# Fitting an antibody to a bacterial DUF3081 protein

The surface this antibody covers, on a bacterial DUF3081 domain-containing protein, spans one side of a helix, several strands and a loop rich in aromatic and acidic side chains.

Target sequence: MQNELDGKLLLNVYSKVEKNGQSVTTNNGAGFTLDGLTVSQGFDGYEVYYASSKVQLTLGFHHKWHSDAQNEKDMDAFIELIKHINNNY

Starting antibody Fv: VH: QVQLVQSGAEVKKPGSSVKVSCKASGGSSDYVQYSWVRQAPGQGLEYLGWIFTNNGETKYNEKFKGRVTITADKSTSTAYMELSSLRSEDTAVYYCARRPTLPSEGEKPENYWGQGTMVTVSS VL: DVVMTQSPLSLPVTLGQPASISCRSSQSLVEPSGDNALVWFQQRPGQSPRRLIYKASYRDSGVPDRFSGSGSGTDFTLKISRVEAEDVGVYYCMQAITPQKTFGQGTKLEIK

Structure prediction before any mutation:
Amino acid sequence: MQNELDGKLLLNVYSKVEKNGQSVTTNNGAGFTLDGLTVSQGFDGYEVYYASSKVQLTLGFHHKWHSDAQNEKDMDAFIELIKHINNNY
Amino acid sequence: QVQLVQSGAEVKKPGSSVKVSCKASGGSSDYVQYSWVRQAPGQGLEYLGWIFTNNGETKYNEKFKGRVTITADKSTSTAYMELSSLRSEDTAVYYCARRPTLPSEGEKPENYWGQGTMVTVSS
Amino acid sequence: DVVMTQSPLSLPVTLGQPASISCRSSQSLVEPSGDNALVWFQQRPGQSPRRLIYKASYRDSGVPDRFSGSGSGTDFTLKISRVEAEDVGVYYCMQAITPQKTFGQGTKLEIK
Repeated sequence: MQNELDGKLLLNVYSKVEKNGQSVTTNNGAGFTLDGLTVSQGFDGYEVYYASSKVQLTLGFHHKWHSDAQNEKDMDAFIELIKHINNNY
Repeated sequence: QVQLVQSGAEVKKPGSSVKVSCKASGGSSDYVQYSWVRQAPGQGLEYLGWIFTNNGETKYNEKFKGRVTITADKSTSTAYMELSSLRSEDTAVYYCARRPTLPSEGEKPENYWGQGTMVTVSS
Repeated sequence: DVVMTQSPLSLPVTLGQPASISCRSSQSLVEPSGDNALVWFQQRPGQSPRRLIYKASYRDSGVPDRFSGSGSGTDFTLKISRVEAEDVGVYYCMQAITPQKTFGQGTKLEIK
């Protein structure tokens, strides 16, 4: 599950949400939202943020990511959302 | 390797405006942050603001109260900083800095600075 | 605004000896990731600034390993294990936790 969620996939999805989504304002500044996934960039410029209703994920340099998922079910749903956008846009 | 070349020194009268350019050679024009920093003679660094090129988002130091405008032209890989209603206190070297904003596997984020542009405000 | 306070403001050092520069912020610099949004810059005489350390402790490319950064929250330190002649200049910390980034006052390092 988590080994399917890598930096290349996350960055590709970022581009797809930016290209196909709607502009929004986030707590981290300007962002884009598509199909329940919101993406934005951090103020220090070292991080990219991905947010769904239950999970927030931060992607940093070296393709190191961290998430706040409370359980495996929520994380699996988030991964499916990532894959959905990657495959359909 | 990215290099940043800024426009030349300027001498301005109080109340006028200055627009400094910063042209990048090499590197991508998408997903970068341009920052502008100034340094008055004998003083420390002062942050002016930044722009993200991917979405055009800007933020400015509130000290300048709308006197600063930062823009970028992705087609020419050039960032601009315009400072209006110039005062003698705006005499400084103005620097641009550029770095990527999206992480890449195994790479440290590069941070490049221009050579600086001296802006002198005098009557 | 987040206020960044450096100490000392002037730092004379004997060649080959260690140097330590402190930076304190008026609020926490901890990001959602758990990293600290603290950057160290070096400005050699007559040159543009150069980034040394980002996220409080990550050394930039081409920066000698005698430079190290540490700290978390509000208190941060830049250390030079053995000062060399090329290290002369002014060192600045900068916070990037807020959209309006701010620098410390600078620490002038010079050789005794």

Residues are numbered sequentially along each chain, not by an antibody scheme. Every structure and outcome here reflects a computed view of the interface, not a laboratory measurement.

## 1. Heavy-chain leucine 102 to proline

Does proline in the third heavy-chain loop make this binder stickier? No, it is predicted to be less sticky. Leu102 rests against the target's helix at Leu11 and Tyr14. The mutant cannot be placed reliably, so its contacts are unknown; perhaps a proline directly before heavy-chain Pro103 constrains the loop too much.

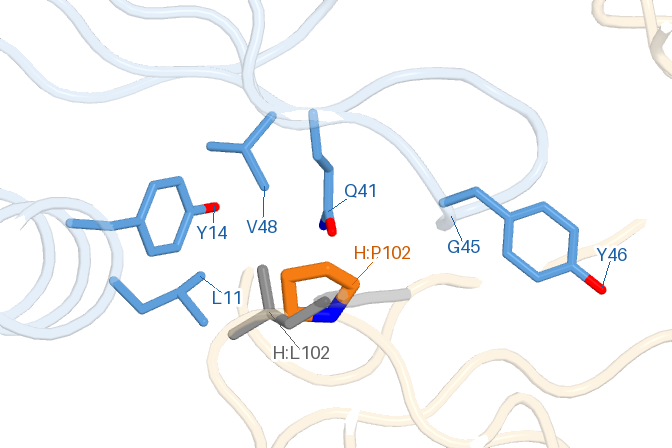
Heavy-chain leucine 102 (gray) to proline (orange), with target residues including Leu11 and Tyr14 in blue. Only one of the repeated predictions is pictured each time, with dashes for its possible hydrogen bonds; the description keeps to bonds found in a majority of the models.

## 2. Heavy-chain threonine 101 to valine

How does valine here compare with the best design so far, still the starting one? Its predicted affinity falls short. Valine lacks the hydroxyl through which Thr101 hydrogen-bonds to target Gln41, but with no dependable structure for the mutant, that explanation is tentative.

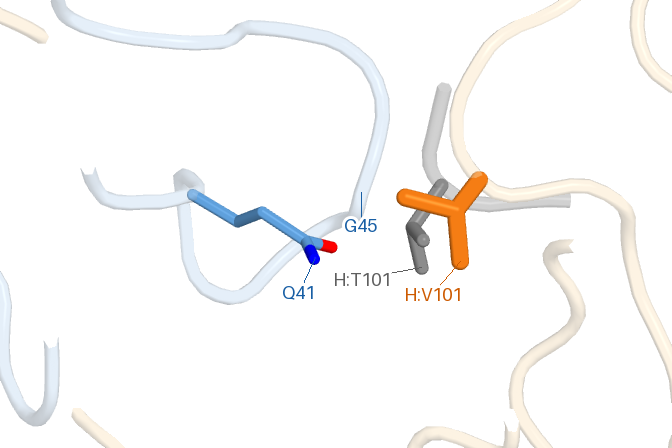
Heavy-chain threonine 101 to valine, beside target Gln41 and Gly45.

## 3. Heavy-chain asparagine 54 to phenylalanine

Should we expect this replacement in the second heavy-chain loop to boost binding? No, expect no real change. Hydrogen bonds to target Glu18 and Gln41 give way to packing against Tyr14 and Ser15, while heavy-chain Glu57 shifts from target Ala30 to Gln41. Gains and losses plausibly cancel.

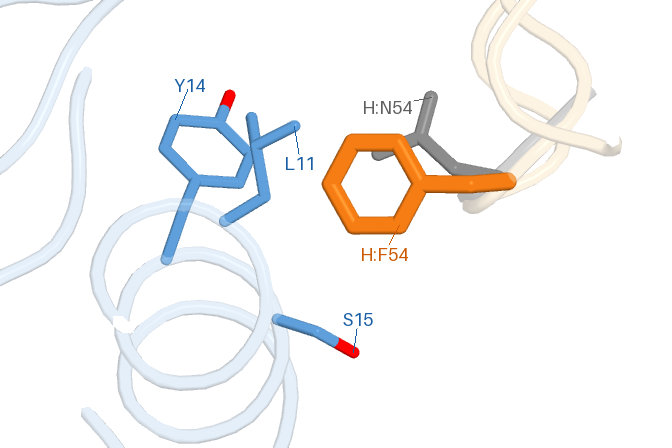
Heavy-chain asparagine 54 to phenylalanine, the old binder overlaid on the new pose, near target Tyr14 and Ser15.

## 4. Heavy-chain proline 109 to valine

Is the binder stickier with valine here? No, it is modelled as about equally sticky. Both small nonpolar side chains lie against target Tyr46 and Phe61, apparently doing the same job.

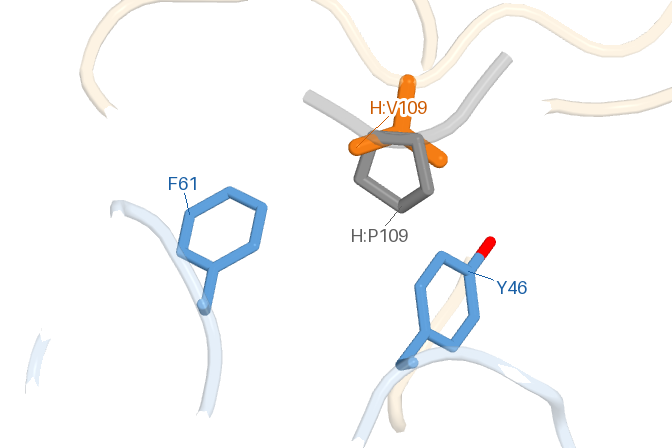
Heavy-chain proline 109 to valine, with target Tyr46 and Phe61.

## 5. Heavy-chain proline 103 to leucine

How does the leucine mutant compare in affinity? It is predicted to far outperform the starting design, and becomes the best design so far.

Pro103 lies against target Leu59, Gly60 and Phe61; Leu103 instead hydrogen-bonds through its backbone to target His63. Elsewhere, heavy-chain Gln33 gains a hydrogen bond to the backbone of target Phe43, and light-chain Lys55 meets target Phe61. Removing proline frees the backbone and restores its amide hydrogen, which may let the loop settle better.

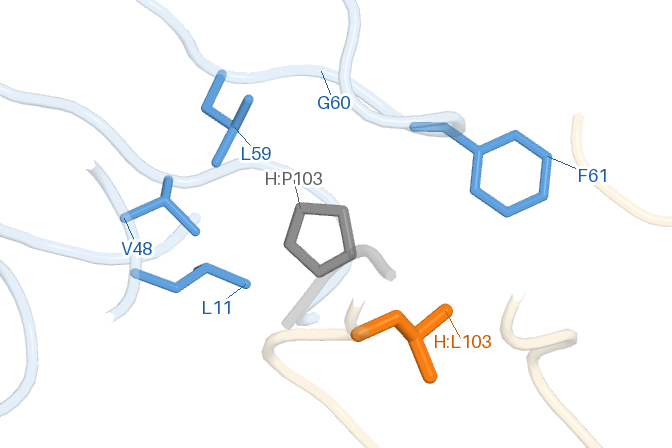
Heavy-chain proline 103 to leucine, near target Leu59, Gly60 and Phe61.

## 6. Heavy-chain tyrosine 31 to arginine

Will a positive charge in the first heavy-chain loop boost binding? No, little change is expected. A hydrogen bond to target Glu18 becomes a salt bridge, but heavy-chain Leu103 and Glu105 lose their backbone bonds to target His63, possibly offsetting it.

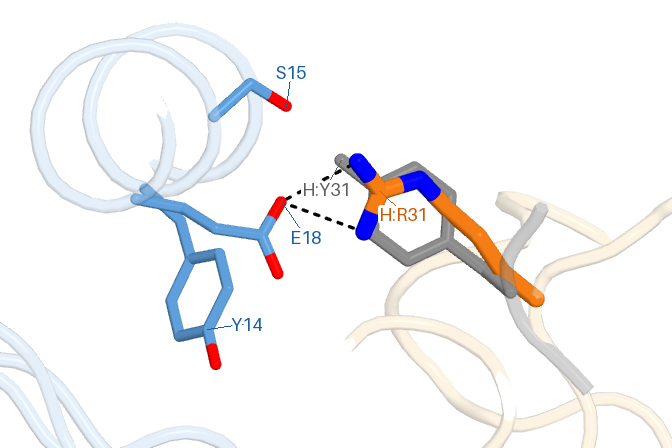
Heavy-chain tyrosine 31 to arginine, with target Tyr14, Ser15 and Glu18.

## 7. Heavy-chain leucine 102 to phenylalanine

Does a larger hydrophobic side chain make the binder stickier? No, it is predicted to be far less sticky. Phe102 keeps target Leu11 and Val48, trades Tyr14 for Tyr46 and Leu59, and bonds backbone to backbone with Gly45. However, heavy-chain Glu105 loses target His63, and light-chain Lys55 loses target Phe61. The ring may fit only by displacing its surroundings.

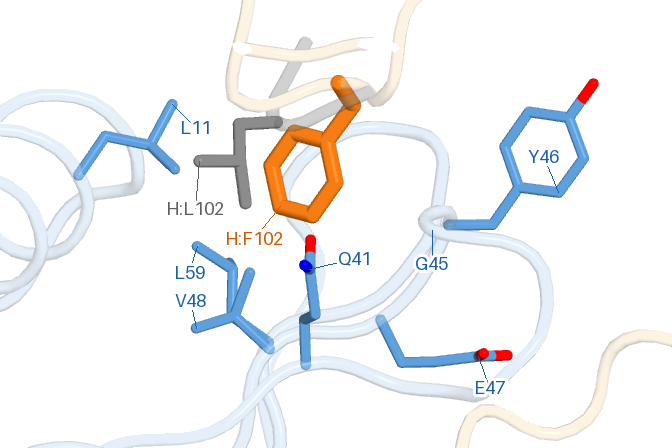
Heavy-chain leucine 102 to phenylalanine, among target Leu11, Tyr46, Val48 and Leu59.

## 8. Heavy-chain leucine 102 to proline, beside Leu103

How does proline compare now that its neighbour is leucine? In predicted affinity it outperforms the best design so far, and is carried forward.

Pro102 leaves target Leu11 and Tyr14, keeps Val48 and reaches Tyr46, Gly60 and Phe61. Heavy-chain Leu103 gives up its bond to target His63 and takes over Tyr14. Proline and leucine seem to have exchanged their original jobs, which the adjacent prolines of the first mutant could not do.

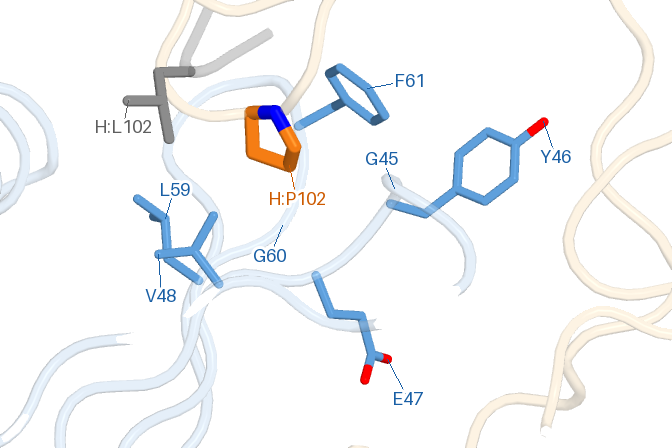
Heavy-chain leucine 102 to proline, among target Tyr46, Val48, Gly60 and Phe61.

## 9. Heavy-chain arginine 99 to histidine

Should we expect histidine to boost binding? Yes, a boost is predicted, and this replacement is kept too. Like arginine, His99 touches target Gly45 and Tyr46 and hydrogen-bonds to the Asp44 backbone. It loses the bond to Gly45, against which heavy-chain Thr101 now rests. A compact ring may suit this space, though the contacts alone do not explain the gain.

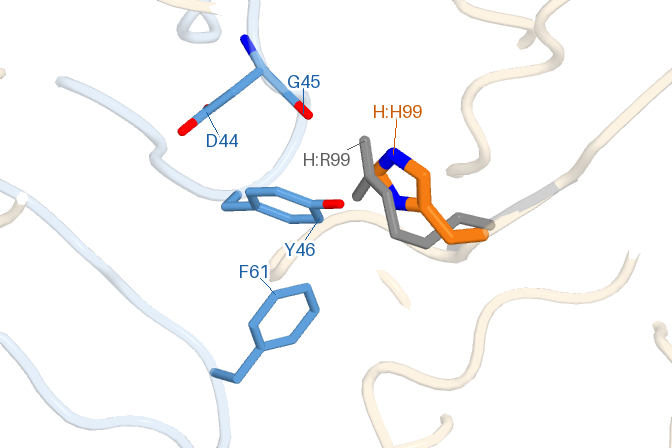
Heavy-chain arginine 99 to histidine, beside target Asp44, Gly45 and Tyr46.

## 10. Light-chain tyrosine 54 to threonine

Where does this framework mutant stand against the best design so far? It falls short in computed affinity. Tyr54 spans target Tyr46 and Phe61, whereas threonine reaches only Tyr46. Light-chain Lys55 gains a salt bridge to target Asp44, apparently too little to repay packing lost here and elsewhere.

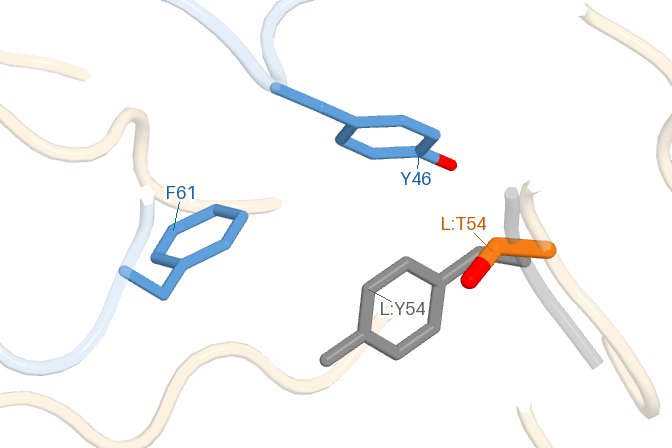
Light-chain tyrosine 54 to threonine, with target Tyr46 and Phe61.

## 11. Light-chain proline 32 to arginine

Does arginine in the first light-chain loop add stickiness? No, the prediction is about the same. It preserves proline's contact with target Tyr49 and adds a hydrogen bond to Gln56, which may only just repay the cost of immobilizing a long side chain.

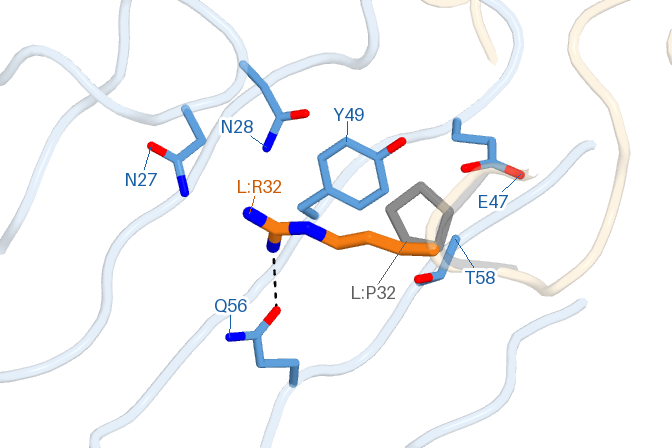
Light-chain proline 32 to arginine, near target Tyr49 and Gln56.

## 12. Heavy-chain glutamate 57 to aspartate

How does a shorter acid compare? Its modelled affinity closely matches the best design so far. Aspartate still touches target Ala30 but loses the hydrogen bond to its backbone, suggesting that this bond contributes little.

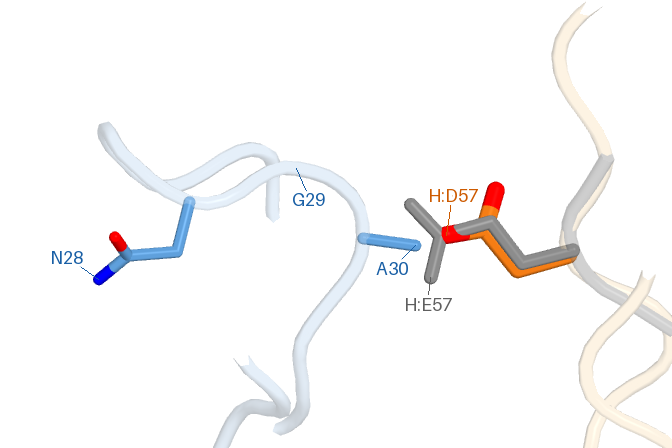
Heavy-chain glutamate 57 to aspartate, beside target Asn28, Gly29 and Ala30.

## 13. Heavy-chain proline 109 to isoleucine

Is isoleucine likely to strengthen binding? No, expect much the same. It retains target Phe61 and also reaches His62. Together with the valine mutant, this suggests a position tolerant of different nonpolar shapes.

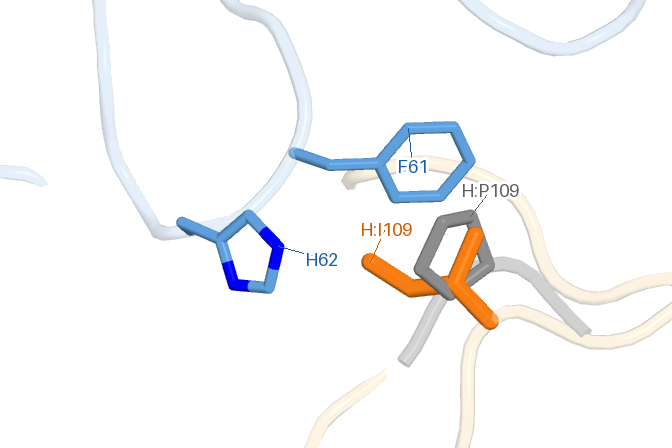
Heavy-chain proline 109 to isoleucine, with target Phe61 and His62.

## 14. Light-chain glutamate 31 to glutamine

Does removing this charge make the binder stickier? No, it is computed to be about equally sticky. Glu31 sits near the like charges of target Asp44 and Glu47; glutamine keeps touching Glu47 and hydrogen-bonds to Asp44. That looks favorable, so the contacts leave the outcome unexplained.

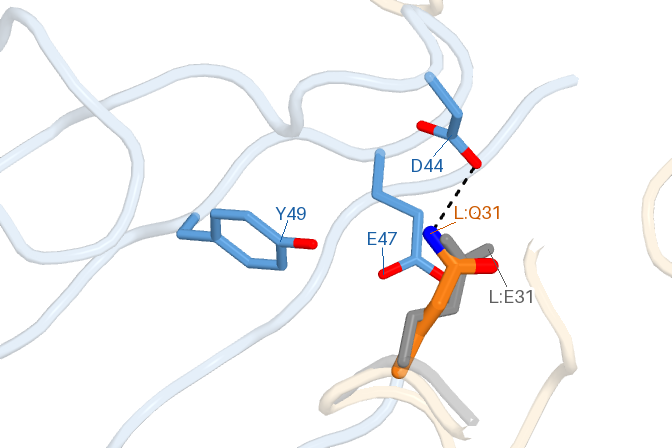
Light-chain glutamate 31 to glutamine, near target Asp44 and Glu47.

## 15. Heavy-chain threonine 101 to glutamine

How does a longer polar side chain measure up? Its predicted affinity falls below the best design so far. Thr101 now lies against target Gly45. Glutamine hydrogen-bonds to target Gln41 instead, and heavy-chain Leu103 loses its contact with that residue. Since valine also fares worse, threonine's combination of small size and polarity may be what counts.

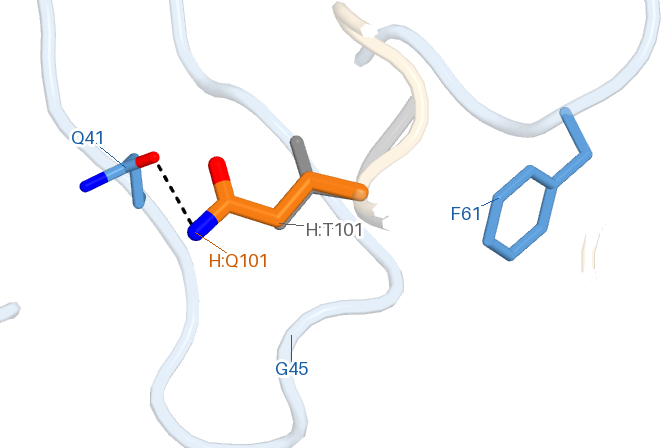
Heavy-chain threonine 101 to glutamine, with target Gln41, Gly45 and Phe61.

## 16. Heavy-chain phenylalanine 52 to isoleucine

Should we expect a boost from this replacement? No, expect a decline. Phe52 covers target Gln41 and Gly45, while isoleucine keeps only Gln41. A flat ring probably lies better along the backbone that glycine leaves exposed.

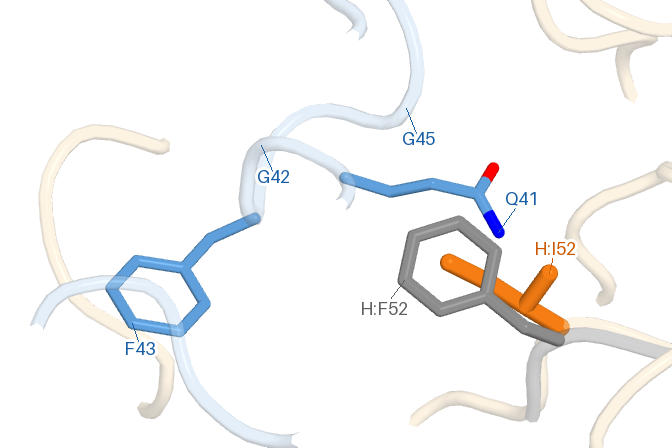
Heavy-chain phenylalanine 52 to isoleucine, beside target Gln41 and Gly45.

## 17. Heavy-chain proline 102 to leucine

Does returning to leucine make the binder stickier? No, it is predicted to be far less sticky. Pro102 nestles among target Tyr46, Val48, Leu59, Gly60 and Phe61. Leucine keeps only Val48 of these, turning back to Leu11 and Tyr14, while heavy-chain Leu103 loses target Tyr14 and Gln41. Despite added backbone hydrogen bonds, the two leucines appear to compete for one patch.

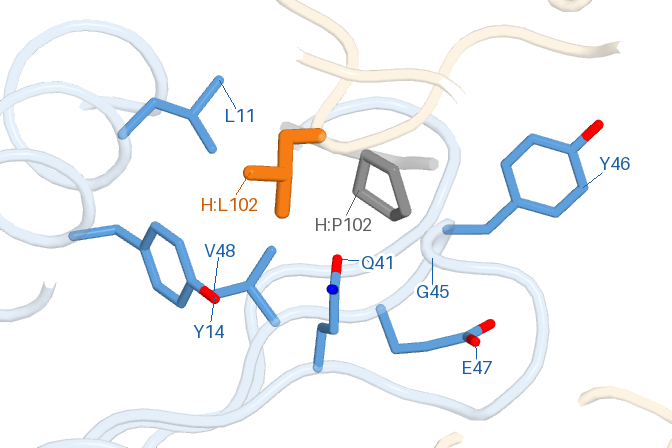
Heavy-chain proline 102 to leucine, among target Leu11, Tyr14, Tyr46 and Val48.

## What does this target want from a binder?

The best design overall is the ninth mutant, carrying heavy-chain leucine 102 to proline, proline 103 to leucine and arginine 99 to histidine. It is predicted to bind far better than the start, with a confidently modelled interface.

Final antibody Fv: VH: QVQLVQSGAEVKKPGSSVKVSCKASGGSSDYVQYSWVRQAPGQGLEYLGWIFTNNGETKYNEKFKGRVTITADKSTSTAYMELSSLRSEDTAVYYCARHPTPLSEGEKPENYWGQGTMVTVSS VL: DVVMTQSPLSLPVTLGQPASISCRSSQSLVEPSGDNALVWFQQRPGQSPRRLIYKASYRDSGVPDRFSGSGSGTDFTLKISRVEAEDVGVYYCMQAITPQKTFGQGTKLEIK

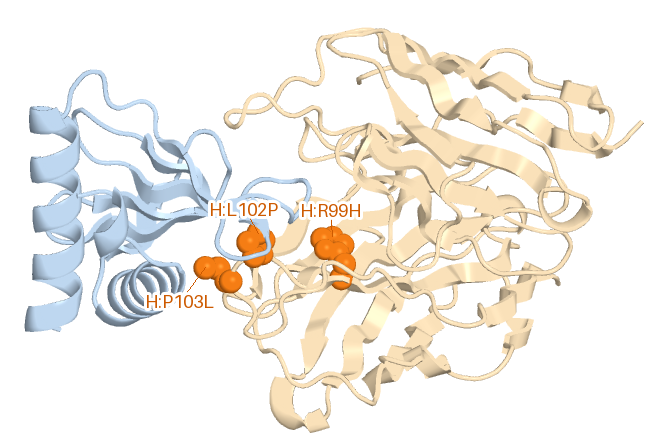
The whole final complex, with the target pale blue, the binder pale orange and side chains that differ from the start as orange spheres.

Above all, the predictions favor an ordered pair in the third heavy-chain loop: proline at 102 against target Tyr46, Val48 and Leu59 to Phe61, then leucine at 103 against target Leu11, Tyr14, Gln41 and Val48. Around target Gly45 they favor compact polar side chains, heavy-chain His99 and Thr101, and the aromatic ring of heavy-chain Phe52. Another ring, light-chain Tyr54, is preferred across target Tyr46 and Phe61.

They disfavor prolines at both heavy-chain 102 and 103, leucine or phenylalanine at 102 beside Leu103, valine or glutamine at 101, and smaller side chains in place of those two rings. The replacements tried at heavy-chain 31, 54, 57 and 109 and light-chain 31 and 32 make little difference. On this surface, predicted binding seems to depend more on well-placed packing than on an extra hydrogen bond or salt bridge.